Researcher: The target is the bacillithiol system redox-active protein YtxJ, from a Hydrogenedentes bacterium. The binder is a nanobody, numbered sequentially rather than by an antibody scheme.

Target sequence: MKALTSLPELDDCLIASAEKPVLIFKHSTACPISSQAYHEVAKYIQNASESDPKVYLVKVIEARPVSNQIADELALQHKSPQLILVKDRSVLWSSSHYGINEQAIREAVTGRRHSQS

Starting nanobody: QVQLVESGGGLVQAGGSLRLSCAASGNISKSKTWGWYRQTPGSQRELVATIRFYKYYGAGNTNYVDSVKGRFTISGDNAKNTVYLQMSSLKPEDTAVYYCNLNARLPGEPRRYDYWGQGTQVTVSS

Predicted starting complex, target first:
């Protein structure tokens, strides 16, 4: 998964969400709950196809400006860990803490692609 | 309701300068992207310049189409919801209707929208 470490990189990610949904993963490297969520996101990536949303990593302490700006850009309260499904700069789905698991991610990605009409 | 009002266009001799302004009315987010576009009859609207603003981190990147680099400068006052285009060393090829564009959210809404002004004519005589 690609790290977002600057505000321009975040902007590029959000722009790309207009064509195809993206996943933004807010992660704390010092938190066991966030480490478990990281493993679940990694499982999703291993089984993802080219048509599935890419995952962008935000280290919430090391990239504080990016983490703060995401909350503002998406009008979404910050949580850590947090996984956000974004299409055209809008939140389709989000989850935090133990709600971040491979099955939940797969359901969100599949449901949002097919439920949009 | 967001409305954009452009000003500053007109007739100018080649080599001259103009400063375009565009102000947004209404309640919009502080995180936004402004753009200036131009259009001649029979052509598609062309991007000229953009400037990004972040709510907490101020002005971000600017971008320009190659044909105006070094001659035009985009700037803005985020507190006044206003964007400017300083045009220098104007050429007859710069003659067009100039439109301001704002990409922003309304407060409390997650979706961003594009808002457009009505346009202001710039005519550069040789």
């Amino acid at each position: 998964m690609k790290a977002l470490t600057s505000l321009p990189e975040l902007d590029d990610c959000l722009i790309a969400s207009a064509e195809k949904p993206v996943l933004i993963f807010k992660h704390s490297t010092a938190c066991p709950i966030s480490s478990q969520a990281y493993h679940e996101v990694a499982k999703y990536i291993q089984n993802a196809s080219e048509s599935d949303p890419k995952v962008y990593l935000v280290k919430v302490i090391e990239a504080r400006p990016v983490s703060n700006q995401i909350a503002d850009e998406l009008a979404l309260q910050h949580k850590s860990p947090q996984l956000i499904l974004v299409k055209d700069r809008s939140v389709l789905w989000s989850s935090s803490h133990y709600g971040i698991n491979e099955q939940a991610i797969r359901e969100a990605v599949t449901g949002r692609r097919h439920s949009q009409s | 309701q967001v409305q954009l009002v452009e000003s500053g266009g007109g007739l100018v001799q080649a080599g001259g300068s103009l400063r375009l302004s565009c102000a947004a009315s209404g309640n919009i987010s502080k995180s936004k992207t402004w753009g200036w576009y131009r259009q001649t009859p029979g052509s598609q609207r062309e991007l000229v310049a953009t400037i990004r603003f972040y709510k907490y981190y101020g002005a971000g990147n600017t971008n320009y189409v190659d044909s105006v680099k070094g001659r035009f400068t985009i700037s803005g006052d985020n507190a006044k919801n206003t964007v400017y285009l300083q045009m220098s060393s104007l050429k007859p090829e710069d003659t067009a209707v100039y439109y301001c564009n704002l990409n922003a959210r309304l407060p409390g809404e997650p979706r961003r929208y594009d808002y457009w002004g009505q346009g202001t004519q710039v005519t550069v005589s040789s």

Where is the site?

Modeller: Mostly on helices, around target Leu7, Asp11 and Pro65 to Glu73, with Arg89 on a nearby loop. Every structure and outcome here is computed, and none of these binders has been made or tested.

Researcher: What do Y54N, R105E and R111D do?

Modeller: Predicted affinity decreases sharply, and no reliable pose emerges. Tyr54 in CDR2 lies against target Leu7, Asp11 and Gln69, hydrogen-bonding to Asp11, while Arg105 in CDR3 forms a salt bridge with target Asp72. Losing the ring and putting acid beside acid could both hurt. Binder Arg111 is peripheral.

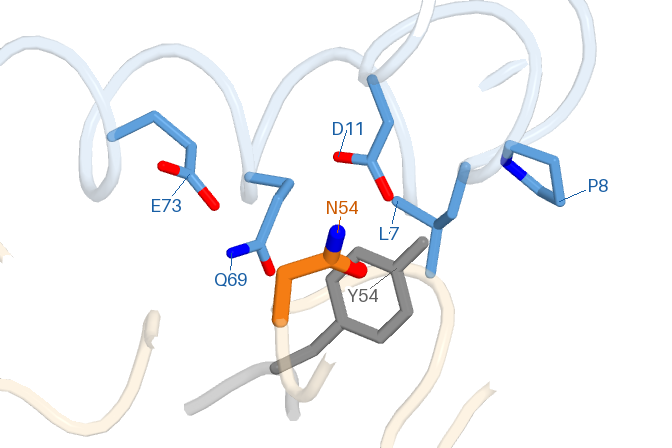
Y54N overlaid on the baseline pose near target Leu7, Asp11 and Gln69, with old side chains gray, new ones orange and target residues blue. Each close-up shows one of several predicted models, with close polar atoms joined by dashes; the text counts only contacts that most of the models share.

Researcher: And R52K, Y54L and P110G?

Modeller: This variant falls far behind in the prediction, with no dependable pose. Binder Arg52 bridges target Asp11 and Glu73, which lysine may span less well. Leucine lacks Tyr54's hydroxyl, and glycine may loosen CDR3.

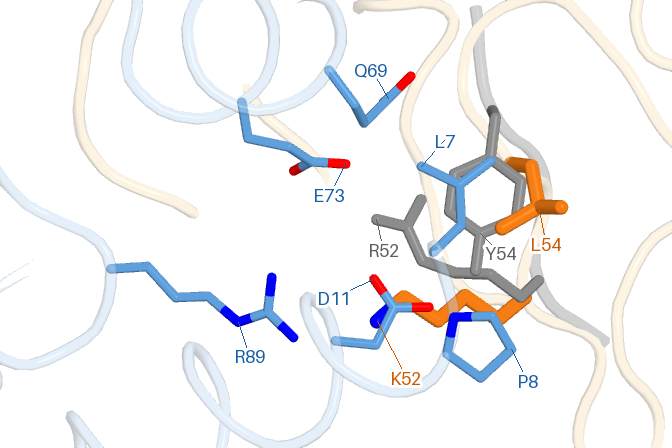
R52K and Y54L overlaid on the baseline pose, near target Asp11 and Glu73.

Researcher: What about Y57F with R105Q?

Modeller: Predicted affinity drops steeply, leaving the placement uncertain. Binder Tyr57 rests on target Leu7 and Pro65 and hydrogen-bonds to Asn68. Phenylalanine lacks that hydroxyl and glutamine lacks Arg105's charge, so either could be responsible.

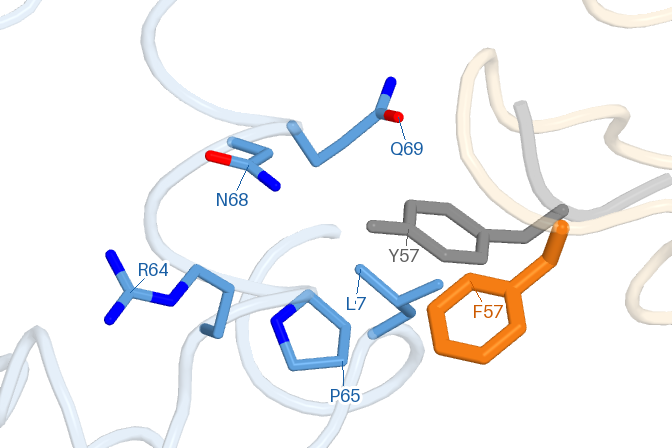
Y57F beside target Leu7, Pro65 and Asn68.

Researcher: S31T and P107E?

Modeller: The prediction is about level. Threonine keeps CDR1 Ser31's hydrogen bonds to target Gln69 and Asp72. Glu107 brings like charge near target Asp72, at no evident net cost.

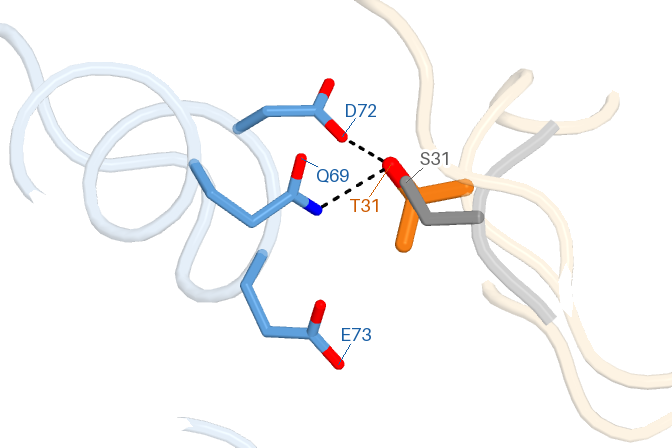
S31T beside target Gln69 and Asp72.

Researcher: How do N103D and R105M fare?

Modeller: Predicted affinity is essentially unchanged. Asp103 loses asparagine's faint contact with target Arg89, and Met105 only grazes target Asp72, Glu73 and Ala75. Arg105's salt bridge therefore looks dispensable.

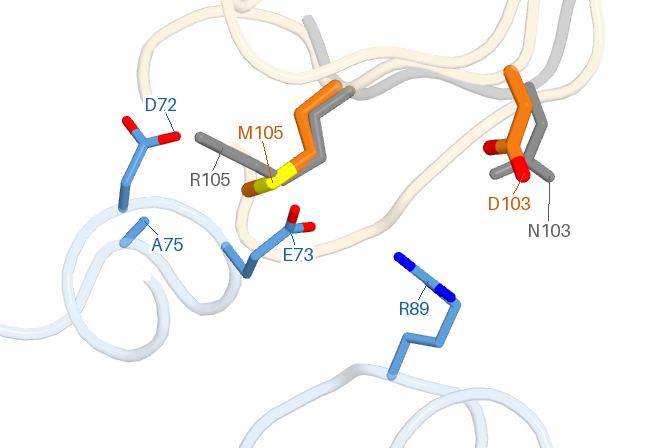
R105M and N103D near target Asp72, Glu73 and Arg89.

Researcher: K55R with R111Y?

Modeller: This variant comes out ahead in the prediction and becomes the baseline. Lys55 simply lies against target Asp72, whereas arginine adds a salt bridge. That is the likelier cause, since Tyr111 only skims target Asp88 and Ser90.

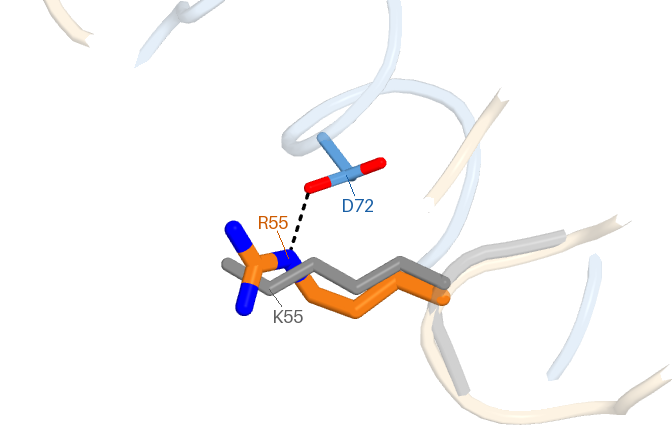
K55R beside target Asp72.

Researcher: What happens with S31G, Y54K and Y57K?

Modeller: Predicted affinity decreases greatly, and the pose is unresolved. Glycine removes Ser31's hydroxyl, and flexible, charged lysines are probably poor substitutes for two rings covering target Leu7.

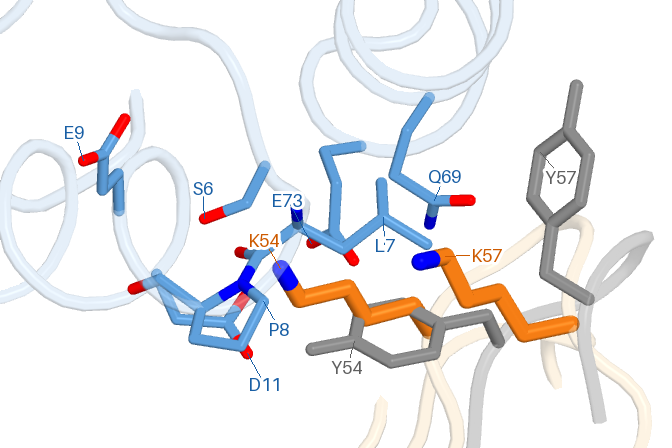
Y54K and Y57K overlaid on the baseline pose, near target Leu7 and Asp11.

Researcher: And Y111L with R112Y?

Modeller: Predicted affinity increases, and both carry forward. Binder Arg112 pairs with target Glu73 but sits beside the like-charged Arg89. Tyrosine hydrogen-bonds to Glu73's side chain and backbone and still lies against Arg89, plausibly relieving repulsion. Binder Asn103 gains a hydrogen bond to Arg89, while Leu111 stays marginal.

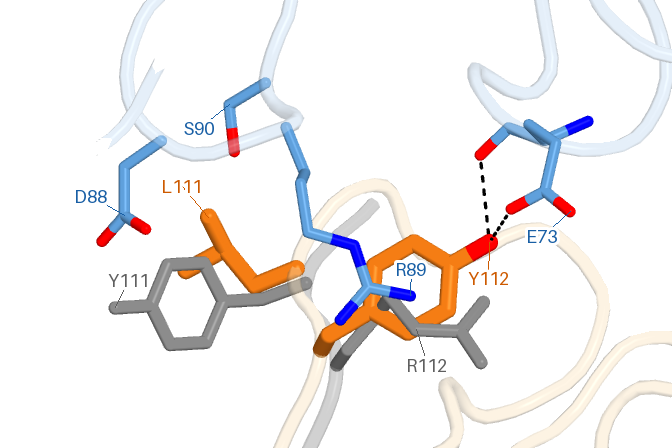
R112Y and Y111L near target Glu73, Arg89 and Ser90.

Researcher: What of N103D, R105Q and E109N?

Modeller: They come out ahead in the prediction, forming the new baseline. Asp103 turns the hydrogen bond with target Arg89 into a salt bridge, absent when N103D accompanied Arg112. Gln105 shifts a backbone hydrogen bond from target Asp72 to Glu73, and Asn109 has no stable contact.

Binder Tyr56 and Asn61 now touch target Asp72 and Pro8, respectively. Meanwhile binder Ser31 loses its bond to Asp72, Arg55 its packing there, and Tyr112 its backbone bond to Glu73, so credit is hard to assign.

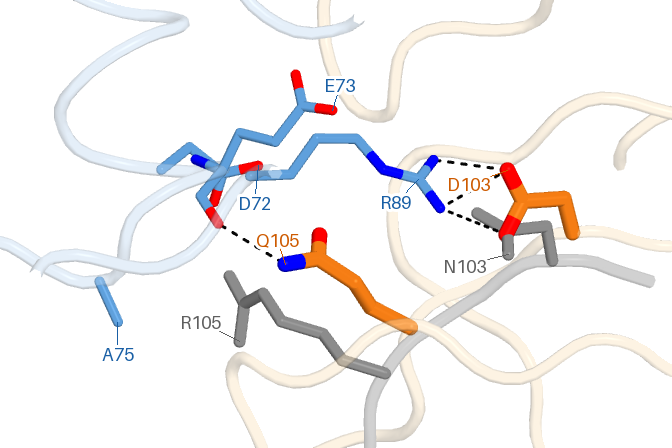
R105Q and N103D near target Asp72, Glu73 and Arg89.

Researcher: R55I and Y112P?

Modeller: The variant lands far behind in the prediction, without a credible pose. Isoleucine cannot form Arg55's salt bridge to target Asp72. Proline lacks Tyr112's ring and hydroxyl, and may distort CDR3.

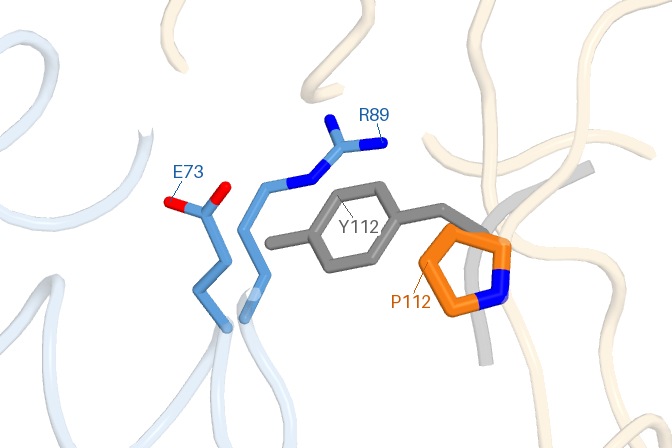
Y112P overlaid on the baseline pose, near target Glu73 and Arg89.

Researcher: How about S31Q and Y57Q?

Modeller: Predicted affinity falls heavily, with no settled placement. Glutamine may be too long for Ser31's bond to target Gln69, and lacks the flat surface Tyr57 lays on target Leu7, Pro65 and Asn68.

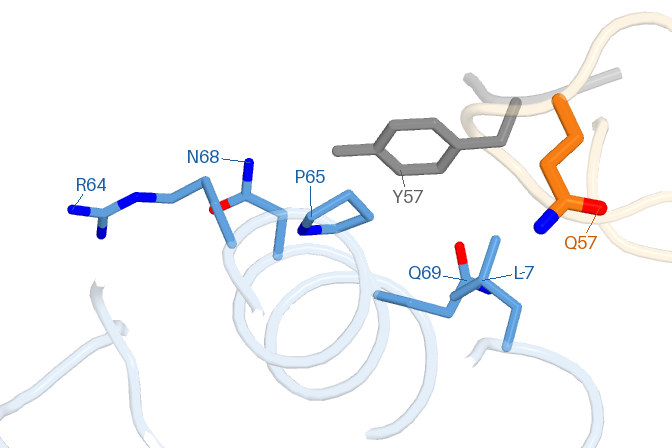
Y57Q overlaid on the baseline pose, near target Leu7, Pro65 and Asn68.

Researcher: Y54F, D103Q and Q105Y?

Modeller: Together they trail badly in the prediction, and the pose is unreliable. Phe54 keeps the ring but has no hydroxyl for target Asp11, Gln103 has no charge for target Arg89, and Tyr105 may crowd target Glu73.

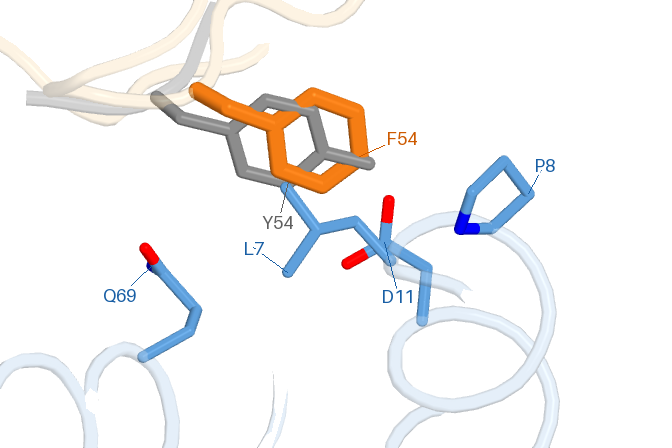
Y54F overlaid on the baseline pose, near target Leu7 and Asp11.

Researcher: What does D103N do with Y112S?

Modeller: Predicted affinity decreases markedly. Neither new residue holds a lasting contact, so the salt bridge to target Arg89 goes, along with Tyr112's hold on Glu73 and Arg89. Serine is probably too short to reach.

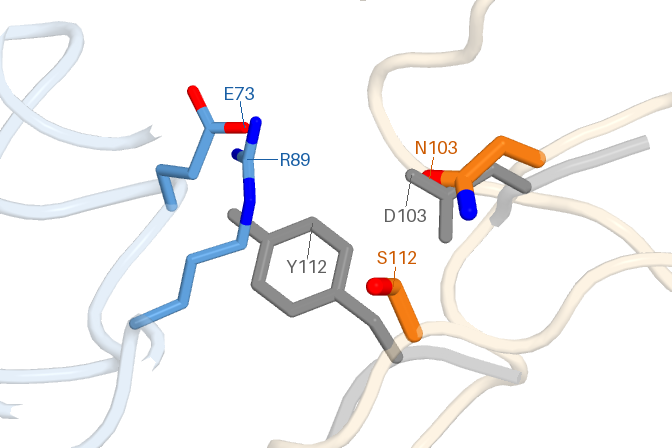
Y112S and D103N near target Glu73 and Arg89.

Researcher: And Y54E with P110F?

Modeller: This pair is far behind in the prediction, with no clear pose. Glutamate would replace Tyr54's hydrogen bond with like charge beside target Asp11. Binder Pro110 only brushes target Glu73 to Ala75, but may shape its loop.

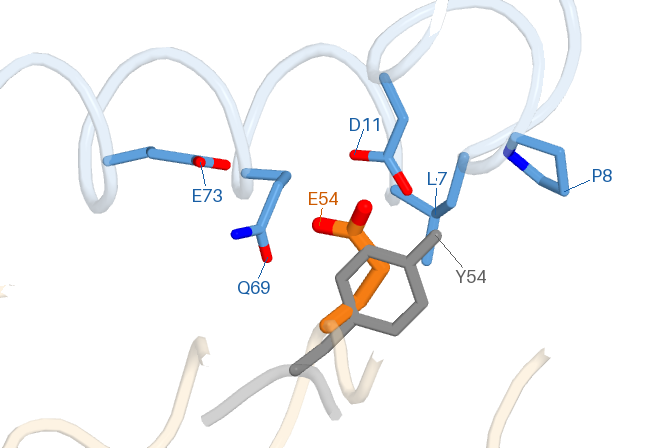
Y54E overlaid on the baseline pose, near target Leu7 and Asp11.

Researcher: R55S and L111G?

Modeller: Predicted affinity drops a long way. Ser55 hydrogen-bonds to target Asp72 but cannot keep the salt bridge. Binder Ser31 gains a bond to target Glu73, while binder Asn61 leaves target Pro8. Gly111 still grazes target Ser90, though it may make CDR3 floppier.

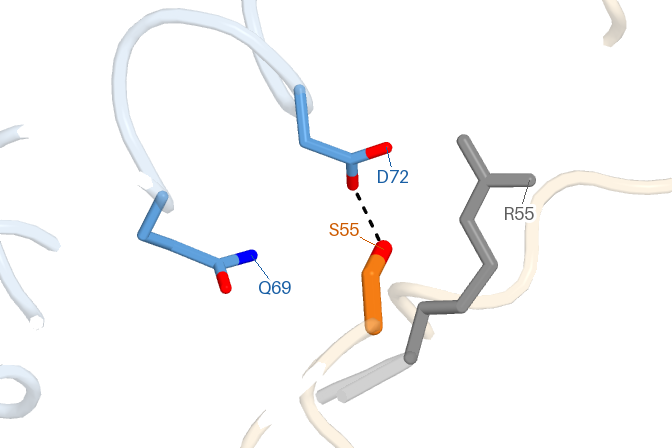
R55S beside target Gln69 and Asp72.

Researcher: What about Y54G, Y56F and L111R?

Modeller: The variant finishes well behind in the prediction, lacking a trustworthy pose. Glycine strips away Tyr54's side chain, the likeliest cause. Phe56 retains the ring that meets target Asp72, and arginine is the starting residue at binder position 111.

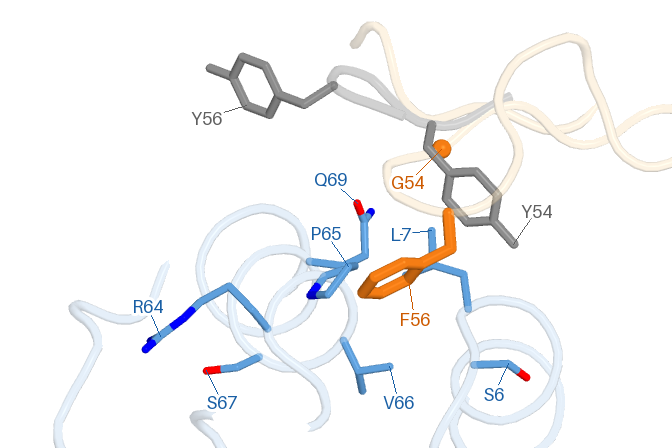
Y54G and Y56F overlaid on the baseline pose, near target Leu7, Pro65 and Gln69.

Researcher: R55L and Y112M?

Modeller: Predicted affinity decreases steeply, and the placement is doubtful. These nonpolar side chains cannot reproduce Arg55's salt bridge to target Asp72 or Tyr112's hydroxyl bond to target Glu73.

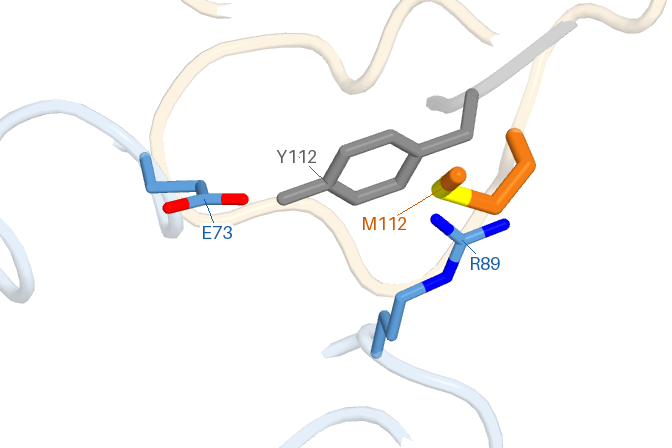
Y112M overlaid on the baseline pose, near target Glu73 and Arg89.

Researcher: And L111F with Y112V?

Modeller: They come out far behind in the prediction. Val112 loses target Glu73 and scarcely reaches Arg89, while Phe111 remains peripheral. Binder Ser31 regains its bond to target Asp72, but binder Tyr56, Tyr57 and Asn61 lose packing on target Asp72, Asn68 and Pro8, respectively, suggesting a wider shift.

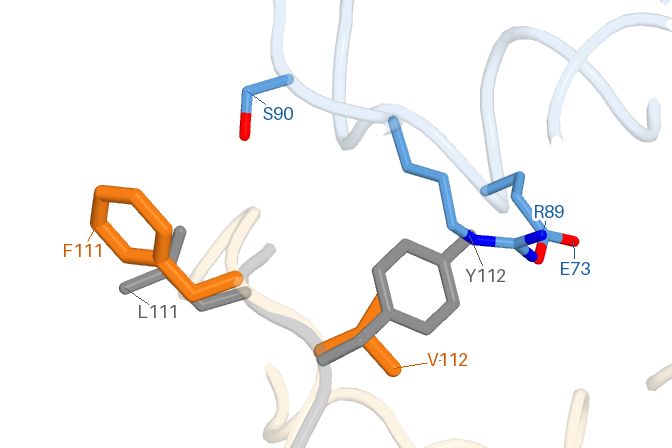
Y112V and L111F near target Glu73, Arg89 and Ser90.

Researcher: Which design is best overall?

Modeller: The one carrying K55R, N103D, R105Q, E109N, R111L and R112Y. It is far ahead of the start in the prediction, with a confidently modelled interface.

Final nanobody: QVQLVESGGGLVQAGGSLRLSCAASGNISKSKTWGWYRQTPGSQRELVATIRFYRYYGAGNTNYVDSVKGRFTISGDNAKNTVYLQMSSLKPEDTAVYYCNLDAQLPGNPLYYDYWGQGTQVTVSS

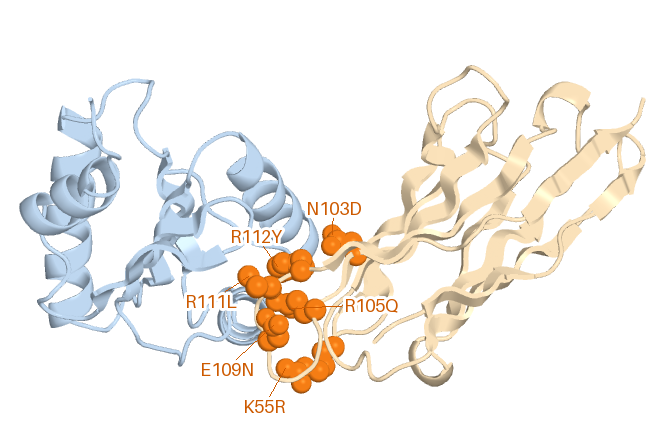
The final complex, with the target pale blue, the binder pale orange and side chains differing from the start as orange spheres.

Researcher: What does this target want from a binder?

Modeller: The predictions favor CDR2 tyrosines at 54 and 57, covering target Leu7 and hydrogen-bonding to Asp11 and Asn68. The target's acids suit binder arginines: Arg52 for Asp11 and Glu73, and Arg55 for Asp72. Binder position 31 suits a small hydroxyl side chain facing target Gln69.

Where target Glu73 meets Arg89, they favor neutral Tyr112 touching both, with Asp103 pairing with Arg89. Binder positions 105 and 111 look more tolerant.

They argue against replacing those three tyrosines, removing the charge at binder position 55, or placing like charges against target Asp11 or Arg89. Because replacements always come in groups here, each individual preference remains an inference.